# Shaping a minibinder against a 4Fe-4S domain-containing protein

A methionine on a helix of the target, a 4Fe-4S domain-containing protein, sits where both helices of a 65-residue minibinder meet the surface. Nothing here comes from a binding experiment: all structures and outcomes are computed predictions.

Target sequence: MGSDLKESVIQAAKLMAISARTAPKARGIDDVEIMVVADDAELEKIAKTMEEIGSELGKKFFIRDADNVRKSDALLLIGVKASKPKDLDCGGCGYPTCEEFRKAVRKSGSGYSGPSCAFQLMDLGIAVGSAVKTASLLNVDNRIMFSVGVAAIRLGLLKNSEIVLGIPLSAYGKSIYFDRKPKT

Starting binder: SSFDDLSLKEKILFLAQTVLSFSMSEEFSAEDGIFVVDLSIRVFNEFYRKELGIPFYGRNSFRFR

The two are predicted to dock like this:
Amino acid sequence: MGSDLKESVIQAAKLMAISARTAPKARGIDDVEIMVVADDAELEKIAKTMEEIGSELGKKFFIRDADNVRKSDALLLIGVKASKPKDLDCGGCGYPTCEEFRKAVRKSGSGYSGPSCAFQLMDLGIAVGSAVKTASLLNVDNRIMFSVGVAAIRLGLLKNSEIVLGIPLSAYGKSIYFDRKPKT
Amino acid sequence: SSFDDLSLKEKILFLAQTVLSFSMSEEFSAEDGIFVVDLSIRVFNEFYRKELGIPFYGRNSFRFR
């Protein structure tokens, strides 16, 4: 049984999704994908996948984050098609032109594959930051999670996205996401 | 100060690397996300004006004021 504020937390996720959708994108080209997950069975499937990946990679924080997801009332997924260049020839990806970027051999790391277009990454950052600002205005507890994003890619939840971040949401008397000092 | 001294290309590279670094960290807070938005909008404004010769028309012009 979810929290007594579960439906309100789901509505917060939907408002955050608007913030991610309306966030500015380079050239006005929107290659951001957004999904709200609120079904407990789907949240459990994501959490189990996070544990599997954490065990495979030897990364214990995936296990901690999976427990956080199980205790959350909603999850917002935001991803970007990082392999698609914005055609600005900016050089921010390390290739001198977007033509050369398109020709690059793609390689996988421990969570994502690259190379990634710099402006697509900035679009993702603006979308995610806009979403969490909305959560902060509403005082909905949240944490931006790489581990959720890797699991979402494995599950095929954002079909065109090569980089995904997840934002679990809850509204308890004490935040369940942080027991560490804030980054600065 | 030191960010403002970077060339436009260096600013773009720094922000792309910052988004990747935050996206792969164990700790990516709401404050980190807001910081990324602020710097990214500054880079978008500079790139559009200097390289494209047009203003940046993002809806976010009012989001952080």
């Amino acid at each position: 049984m979810g929290s007594d504020l579960k439906e309100s937390v789901i509505q917060a996720a939907k408002l955050m999704a608007i913030s991610a959708r309306t966030a500015p994108k380079a050239r006005g080209i929107d290659d951001v994908e957004i999904m709200v997950v609120a079904d407990d069975a789907e949240l459990e499937k994501i959490a189990k996948t996070m544990e599997e990946i954490g065990s495979e990679l030897g990364k214990k924080f995936f296990i901690r984050d999976a427990d956080n997801v199980r205790k959350s009332d909603a999850l917002l997924l935001i991803g970007v098609k990082a392999s698609k260049p914005k055609d600005l020839d900016c050089g921010g990806c390390g290739y001198p032109t977007c033509e050369e970027f398109r020709k690059a051999v793609r390689k996988s790391g421990s969570g994502y594959s690259g190379p990634s277009c710099a402006f697509q990454l900035m679009d993702l950052g603006i979308a995610v930051g806009s979403a969490v600002k909305t959560a902060s205005l509403l005082n909905v507890d949240n944490r931006i999670m790489f581990s959720v994003g890797v699991a979402a890619i494995r599950l095929g939840l954002l079909k065109n996205s090569e980089i995904v971040l997840g934002i679990p949401l809850s509204a308890y008397g004490k935040s369940i996401y942080f027991d560490r000092k804030p980054k600065t | 100060s030191s960010f403002d001294d970077l060339s436009l290309k260096e600013k773009i590279l720094f922000l792309a690397q910052t988004v990747l670094s935050f996206s792969m960290s164990e700790e990516f807070s709401a404050e980190d996300g807001i910081f990324v938005v602020d710097l990214s909008i500054r880079v978008f404004n500079e790139f559009y004006r200097k390289e494209l010769g047009i203003p940046f028309y993002g809806r976010n012009s009012f989001r952080f004021r």

That methionine is the target's M122, on a central helix that also presents L121, I126 and K133. Each variant below is made from the current lead, the best binder so far, and compared with it.

## The loops and the start of helix 1

What does F to L at position 28, in the loop between the binder's helices, do? The modelled interaction stays about the same, and the starting design remains the current lead. F28 rests against the target's I144, whereas leucine only grazes target R143 and F178. A salt bridge from binder E27 to target R180 and a backbone hydrogen bond from binder R63 to target K133 also disappear, so the contacts do not explain the tolerance.

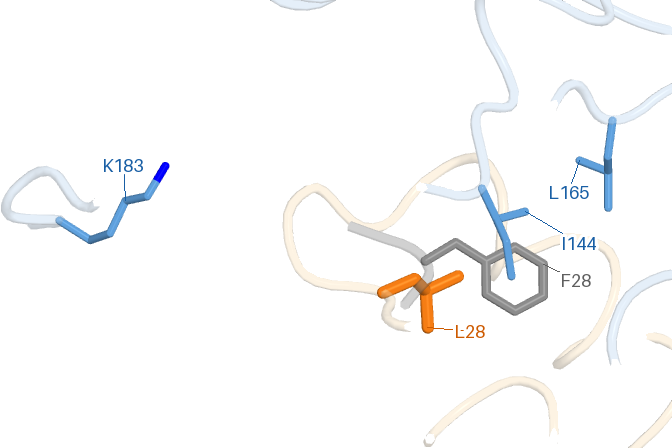
F to L at position 28, with the old side chain gray, the new one orange, and target I144, L165 and K183 blue. The close-ups each come from a single predicted structure, whose polar contacts are dashed; the description keeps to bonds found in a majority of the models.

How does E to D at position 26, in the same loop, fare? The modelled interaction gets weaker, so E26 stays. Glutamate here makes a backbone hydrogen bond to target R143, while the aspartate variant cannot be placed reliably. Since both are negatively charged, the shorter reach or different backbone preferences of aspartate may be responsible.

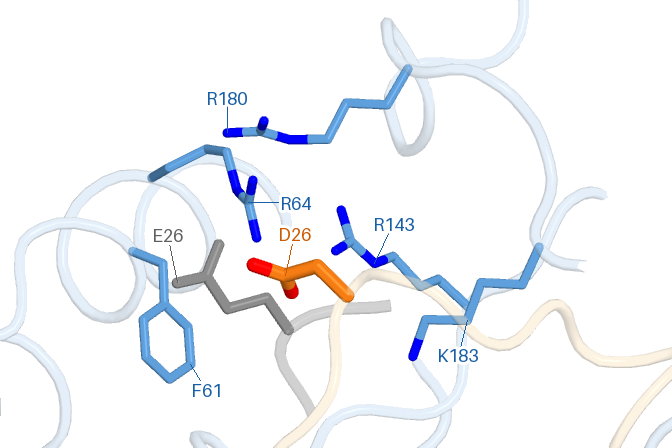
E to D at position 26, with the variant laid onto the earlier design's pose near target F61, R64, R143 and R180.

What follows from R to M at position 63, in the binder's tail? The predicted strength hardly moves, and the mutation is not kept. R63 hydrogen bonds to target T22, S130 and the backbone of S19, and makes a backbone hydrogen bond to target K133. Methionine cannot replace arginine's side-chain bonds, which suggests that they add little, although the variant's pose is uncertain.

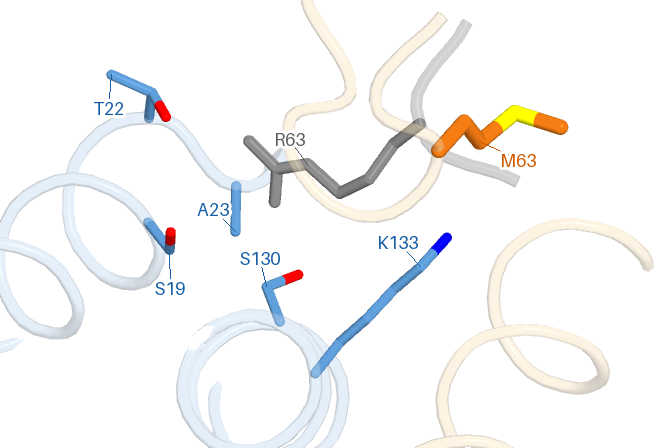
R to M at position 63, beside target S19, T22, S130 and K133.

What happens with I to Y at position 12, in helix 1? The modelled interaction weakens, and I12 is retained. Isoleucine nestles against target C90, F119 and M122, a largely nonpolar patch. The tyrosine variant has no dependable pose, but a long ring ending in a hydroxyl is plausibly too large or too polar for this spot.

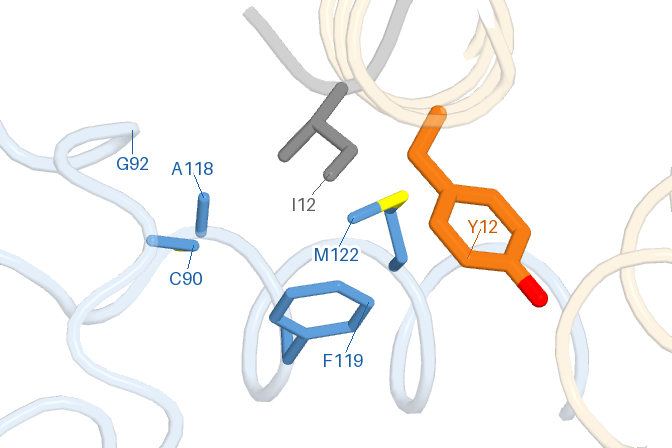
I to Y at position 12, with target C90, F119 and M122.

How does the tail respond to F to M at position 56 together with R to E at position 63? The pair makes the modelled interaction weaker, and neither is carried forward. In the current lead, F56 lies against target P24 and R63 makes its hydrogen bonds; where the variant would sit is unclear. Because methionine is tolerated at 63, the new negative charge or the loss of the ring at 56 are reasonable suspects, but their effects cannot be separated.

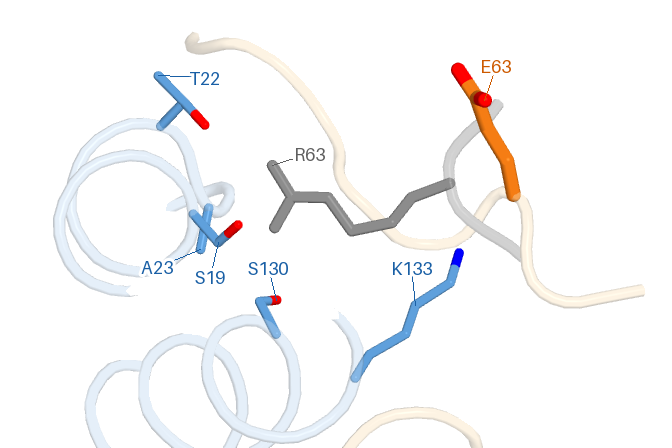
R to E at position 63, near target S19, T22, S130 and K133.

## Along the target's central helix

What comes of V to M at position 37, in helix 2? The modelled interaction gets much stronger, and this variant becomes the current lead. Valine touches target I126 and G129; methionine keeps both and extends to S130. Glycine has no side chain, so a long, flexible partner may settle well into the shallow surface over target G129.

Elsewhere, target R64 gains a backbone hydrogen bond with binder E26 and a salt bridge with binder E27, and binder S40 meets target M122. The binder's R63 loses its bonds to target S130 and K133.

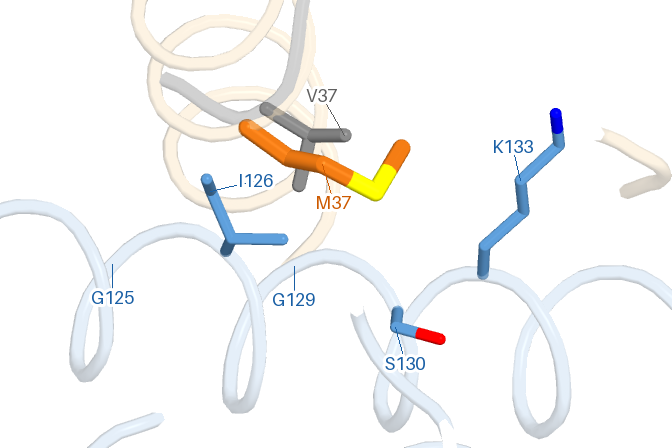
V to M at position 37, facing target I126, G129 and S130.

One turn along, what does S to W at position 40 do? It leaves the modelled interaction much weaker, so S40 stays. The small serine fits against target M122 and I126, while the tryptophan variant yields no trustworthy pose. The likely reason is that the helices approach too closely here to admit a bulky double ring.

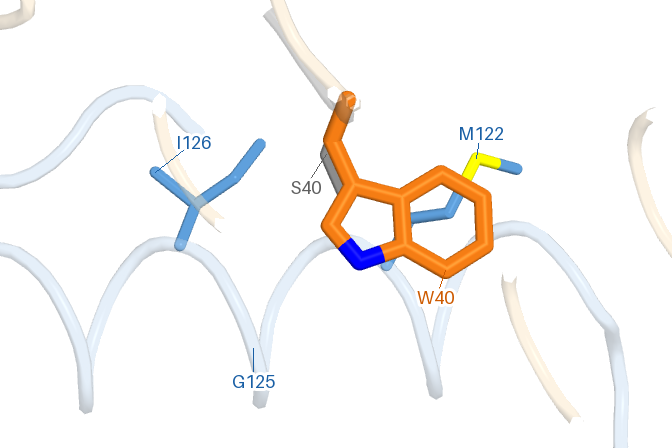
S to W at position 40, opposite target M122, G125 and I126.

What about L to R at position 13 with S to A at position 23, both in helix 1? The modelled interaction strengthens, and both mutations join the current lead. L13 only brushes target G92, whereas arginine lies properly against it. At 23, serine and alanine both contact target L165, though alanine is more favorable in a helix and may better suit that nonpolar neighbor. Either mutation, or both, could account for the gain.

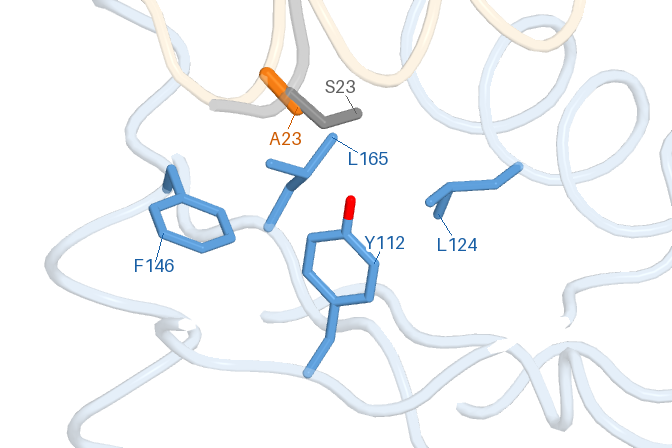
S to A at position 23, among target Y112, L124, F146 and L165.

How does V to Q at position 19 compare? Predicted binding is about level, and V19 remains. Valine's nonpolar contact with target L121 gives way to hydrogen bonds from glutamine to the backbone of target L121 and G125. Meanwhile, binder I12 and R13 lose touch with target G92, and binder A23 shifts from target L165 to F146. The new bonds may only repay the cost of taking an amide out of water.

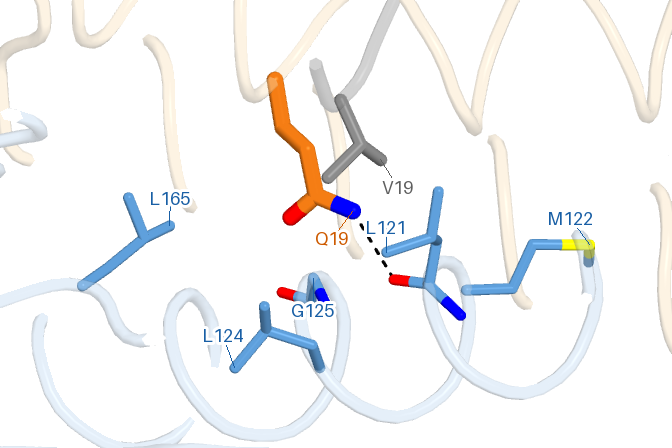
V to Q at position 19, next to target L121, L124 and G125.

What is the effect of F to A at position 44, in helix 2? The modelled interaction gets stronger, and A44 is carried forward. Phenylalanine contacts target K25, A26, F119, M122 and I126, while alanine merely skims F119 and M122. Binder F56 now reaches target I126, although binder L52 leaves target L88 and binder E26 loses its backbone hydrogen bond to target R64. The ring may have been crowding the interface: touching many residues need not mean fitting them well.

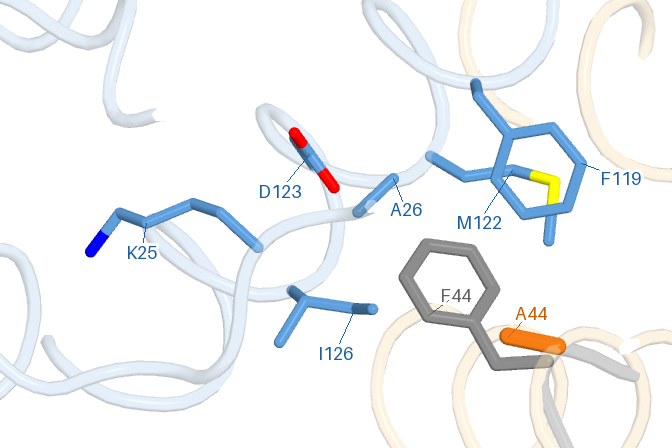
F to A at position 44, with target K25, A26, F119, M122 and I126.

## The tail and the helix faces

What does F to E at position 62, in the tail, change? The modelled interaction is essentially unaltered, as is the current lead. Neither side chain keeps a lasting contact with the target, which probably explains why so different a chemistry matters so little.

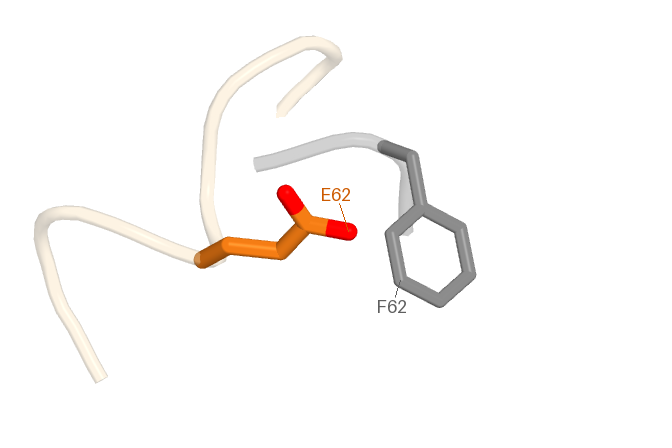
F to E at position 62, with the old binder laid onto the new pose and no target residue close enough to draw.

How do V to F at position 19 and N to M at position 60 fare together? The predicted strength is much the same, and neither is adopted. Phenylalanine keeps valine's contacts with target L121 and G125 and adds L124 and L165, while binder V36 loses target G125. Position 60 has no stable partner before or after. There appears to be room for a ring at 19, but this pair shows no benefit from filling it.

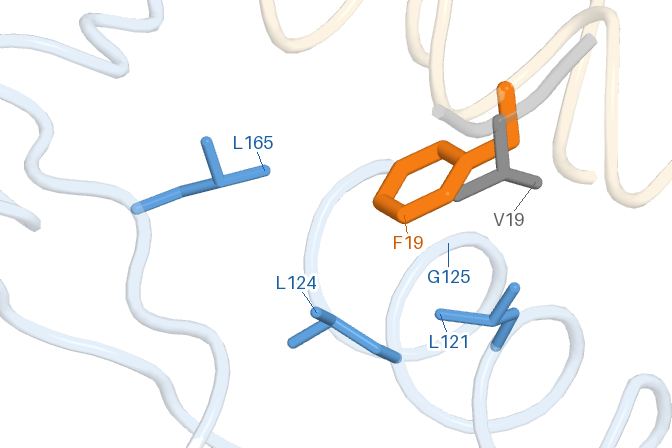
V to F at position 19, against target L121, L124, G125 and L165.

What happens with M to I at position 37? The modelled interaction becomes much weaker, so M37 stays. Both residues touch target I126, G129 and S130, so those partners alone do not explain the difference. Binder V19 loses target L121 and binder S40 loses target M122, though a hydrogen bond forms between the backbones of binder A23 and target F146. Isoleucine, like valine, branches right beside the backbone, and that bulk may keep the helices from seating as they do with methionine.

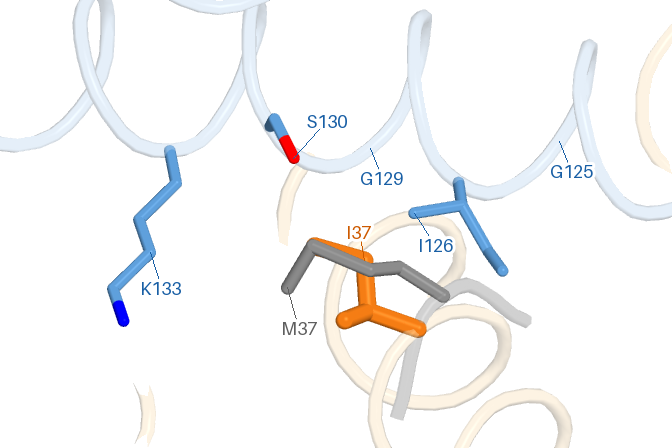
M to I at position 37, facing target I126, G129 and S130.

A turn earlier in helix 2, what does I to Q at position 34 bring? The modelled interaction holds steady, and I34 is retained. Both side chains lie along target K133, and glutamine adds a hydrogen bond to target S136. That bond may be worth little more than the ones glutamine would make with water.

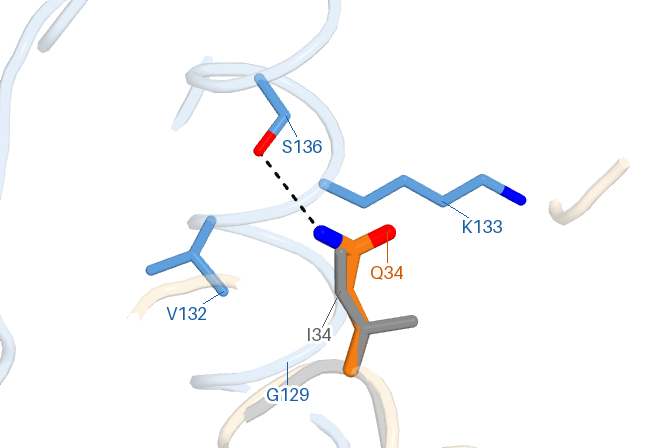
I to Q at position 34, near target V132, K133 and S136.

## Helix 1 and the tail loop

What results from M to E at position 24 with F to Y at position 56? Predicted binding shows no clear change, and the current lead stands. M24 rests on target Y112 and F146, whereas glutamate finds no lasting partner. Tyrosine at 56 keeps target P24 but gives up K25 and I126. Among other shifts, binder I12 trades target G92 for M122 and binder V19 gains target L124, so repacking may offset the losses.

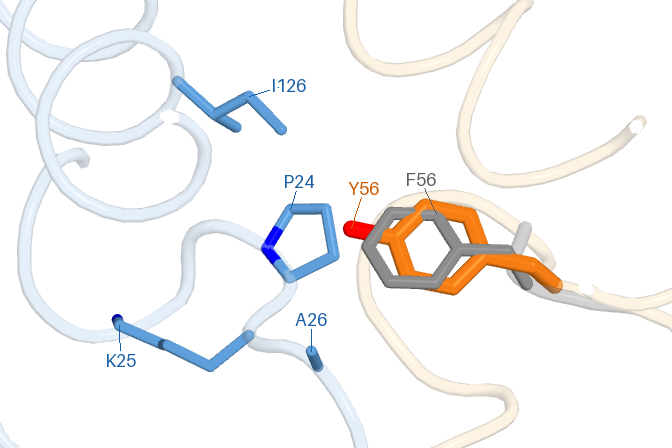
F to Y at position 56, beside target P24, K25, A26 and I126.

How does L to A at position 15 turn out? The modelled interaction grows stronger, making this variant the current lead. Leucine and alanine both contact target M122, and the smaller residue may give that methionine more room while supporting the binder's helix. Binder E26 swaps a salt bridge with target R64 for a backbone hydrogen bond, and binder L20 and V36 lose target L121 and G125, respectively. These mixed changes leave the cause unsettled.

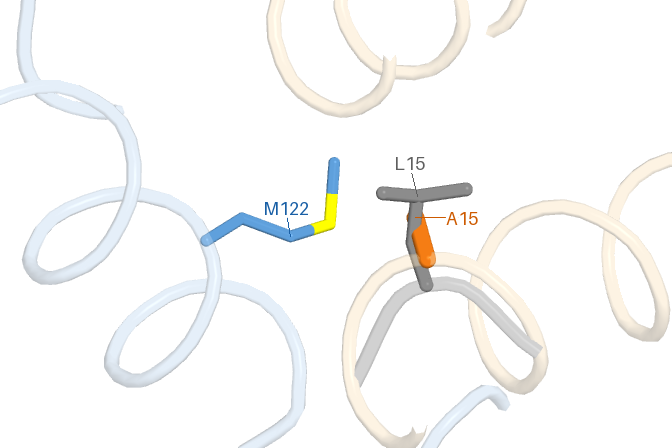
L to A at position 15, next to target M122.

What does Y to N at position 57, in the tail, do? The modelled interaction is about as strong as before, and the mutation is left out. Tyrosine only grazes target P24 and asparagine has no persistent contact, so there is probably little to lose. New contacts from binder V36 to target G125 and from binder R59 to target T22 bring no evident benefit.

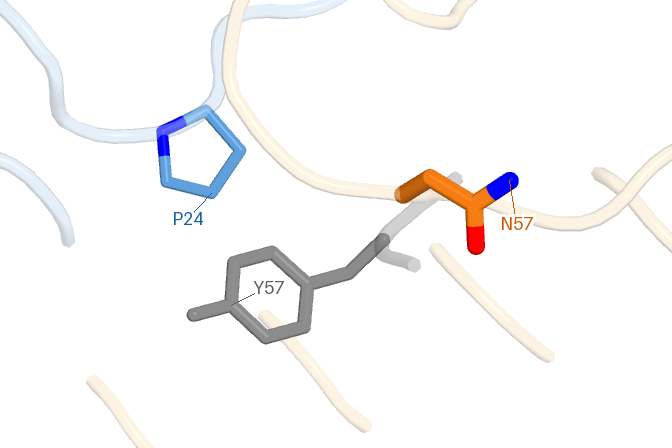
Y to N at position 57, near target P24.

## The whole interface

The best design overall carries L to R at position 13, L to A at position 15, S to A at position 23, V to M at position 37 and F to A at position 44. Its modelled interaction is much stronger than that of the starting design, and its interface is predicted with confidence.

Final binder: SSFDDLSLKEKIRFAAQTVLSFAMSEEFSAEDGIFVMDLSIRVANEFYRKELGIPFYGRNSFRFR

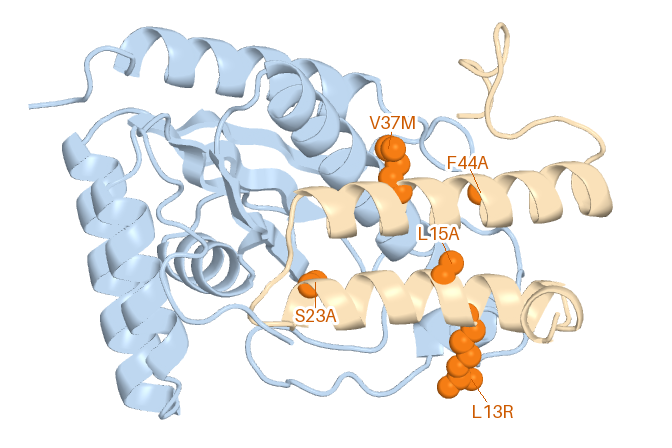
The whole final complex, with the target pale blue, the binder pale orange, and side chains that differ from the start as orange spheres.

The predictions favor a mostly nonpolar pair of helices fitted closely around the target's central helix. The clearest preference is for flexible, unbranched methionine at binder position 37, over target I126, G129 and S130. Around target M122, they favor small side chains at binder positions 15, 40 and 44, with I12 and F47 covering target C90 and F119 nearby. Binder R13 and A23 are supported only as a pair. In the connecting loop, glutamate is preferred to aspartate at 26, next to the salt bridges from binder E27 to target R64 and R180.

The predictions disfavor valine or isoleucine at 37, tryptophan at 40, tyrosine at 12, and methionine at 56 combined with glutamate at 63. Extra hydrogen bonds at 19 or 34 and single mutations in the tail offer no clear gain. What the models favor most is reach over target G129 and restraint in bulk around target M122.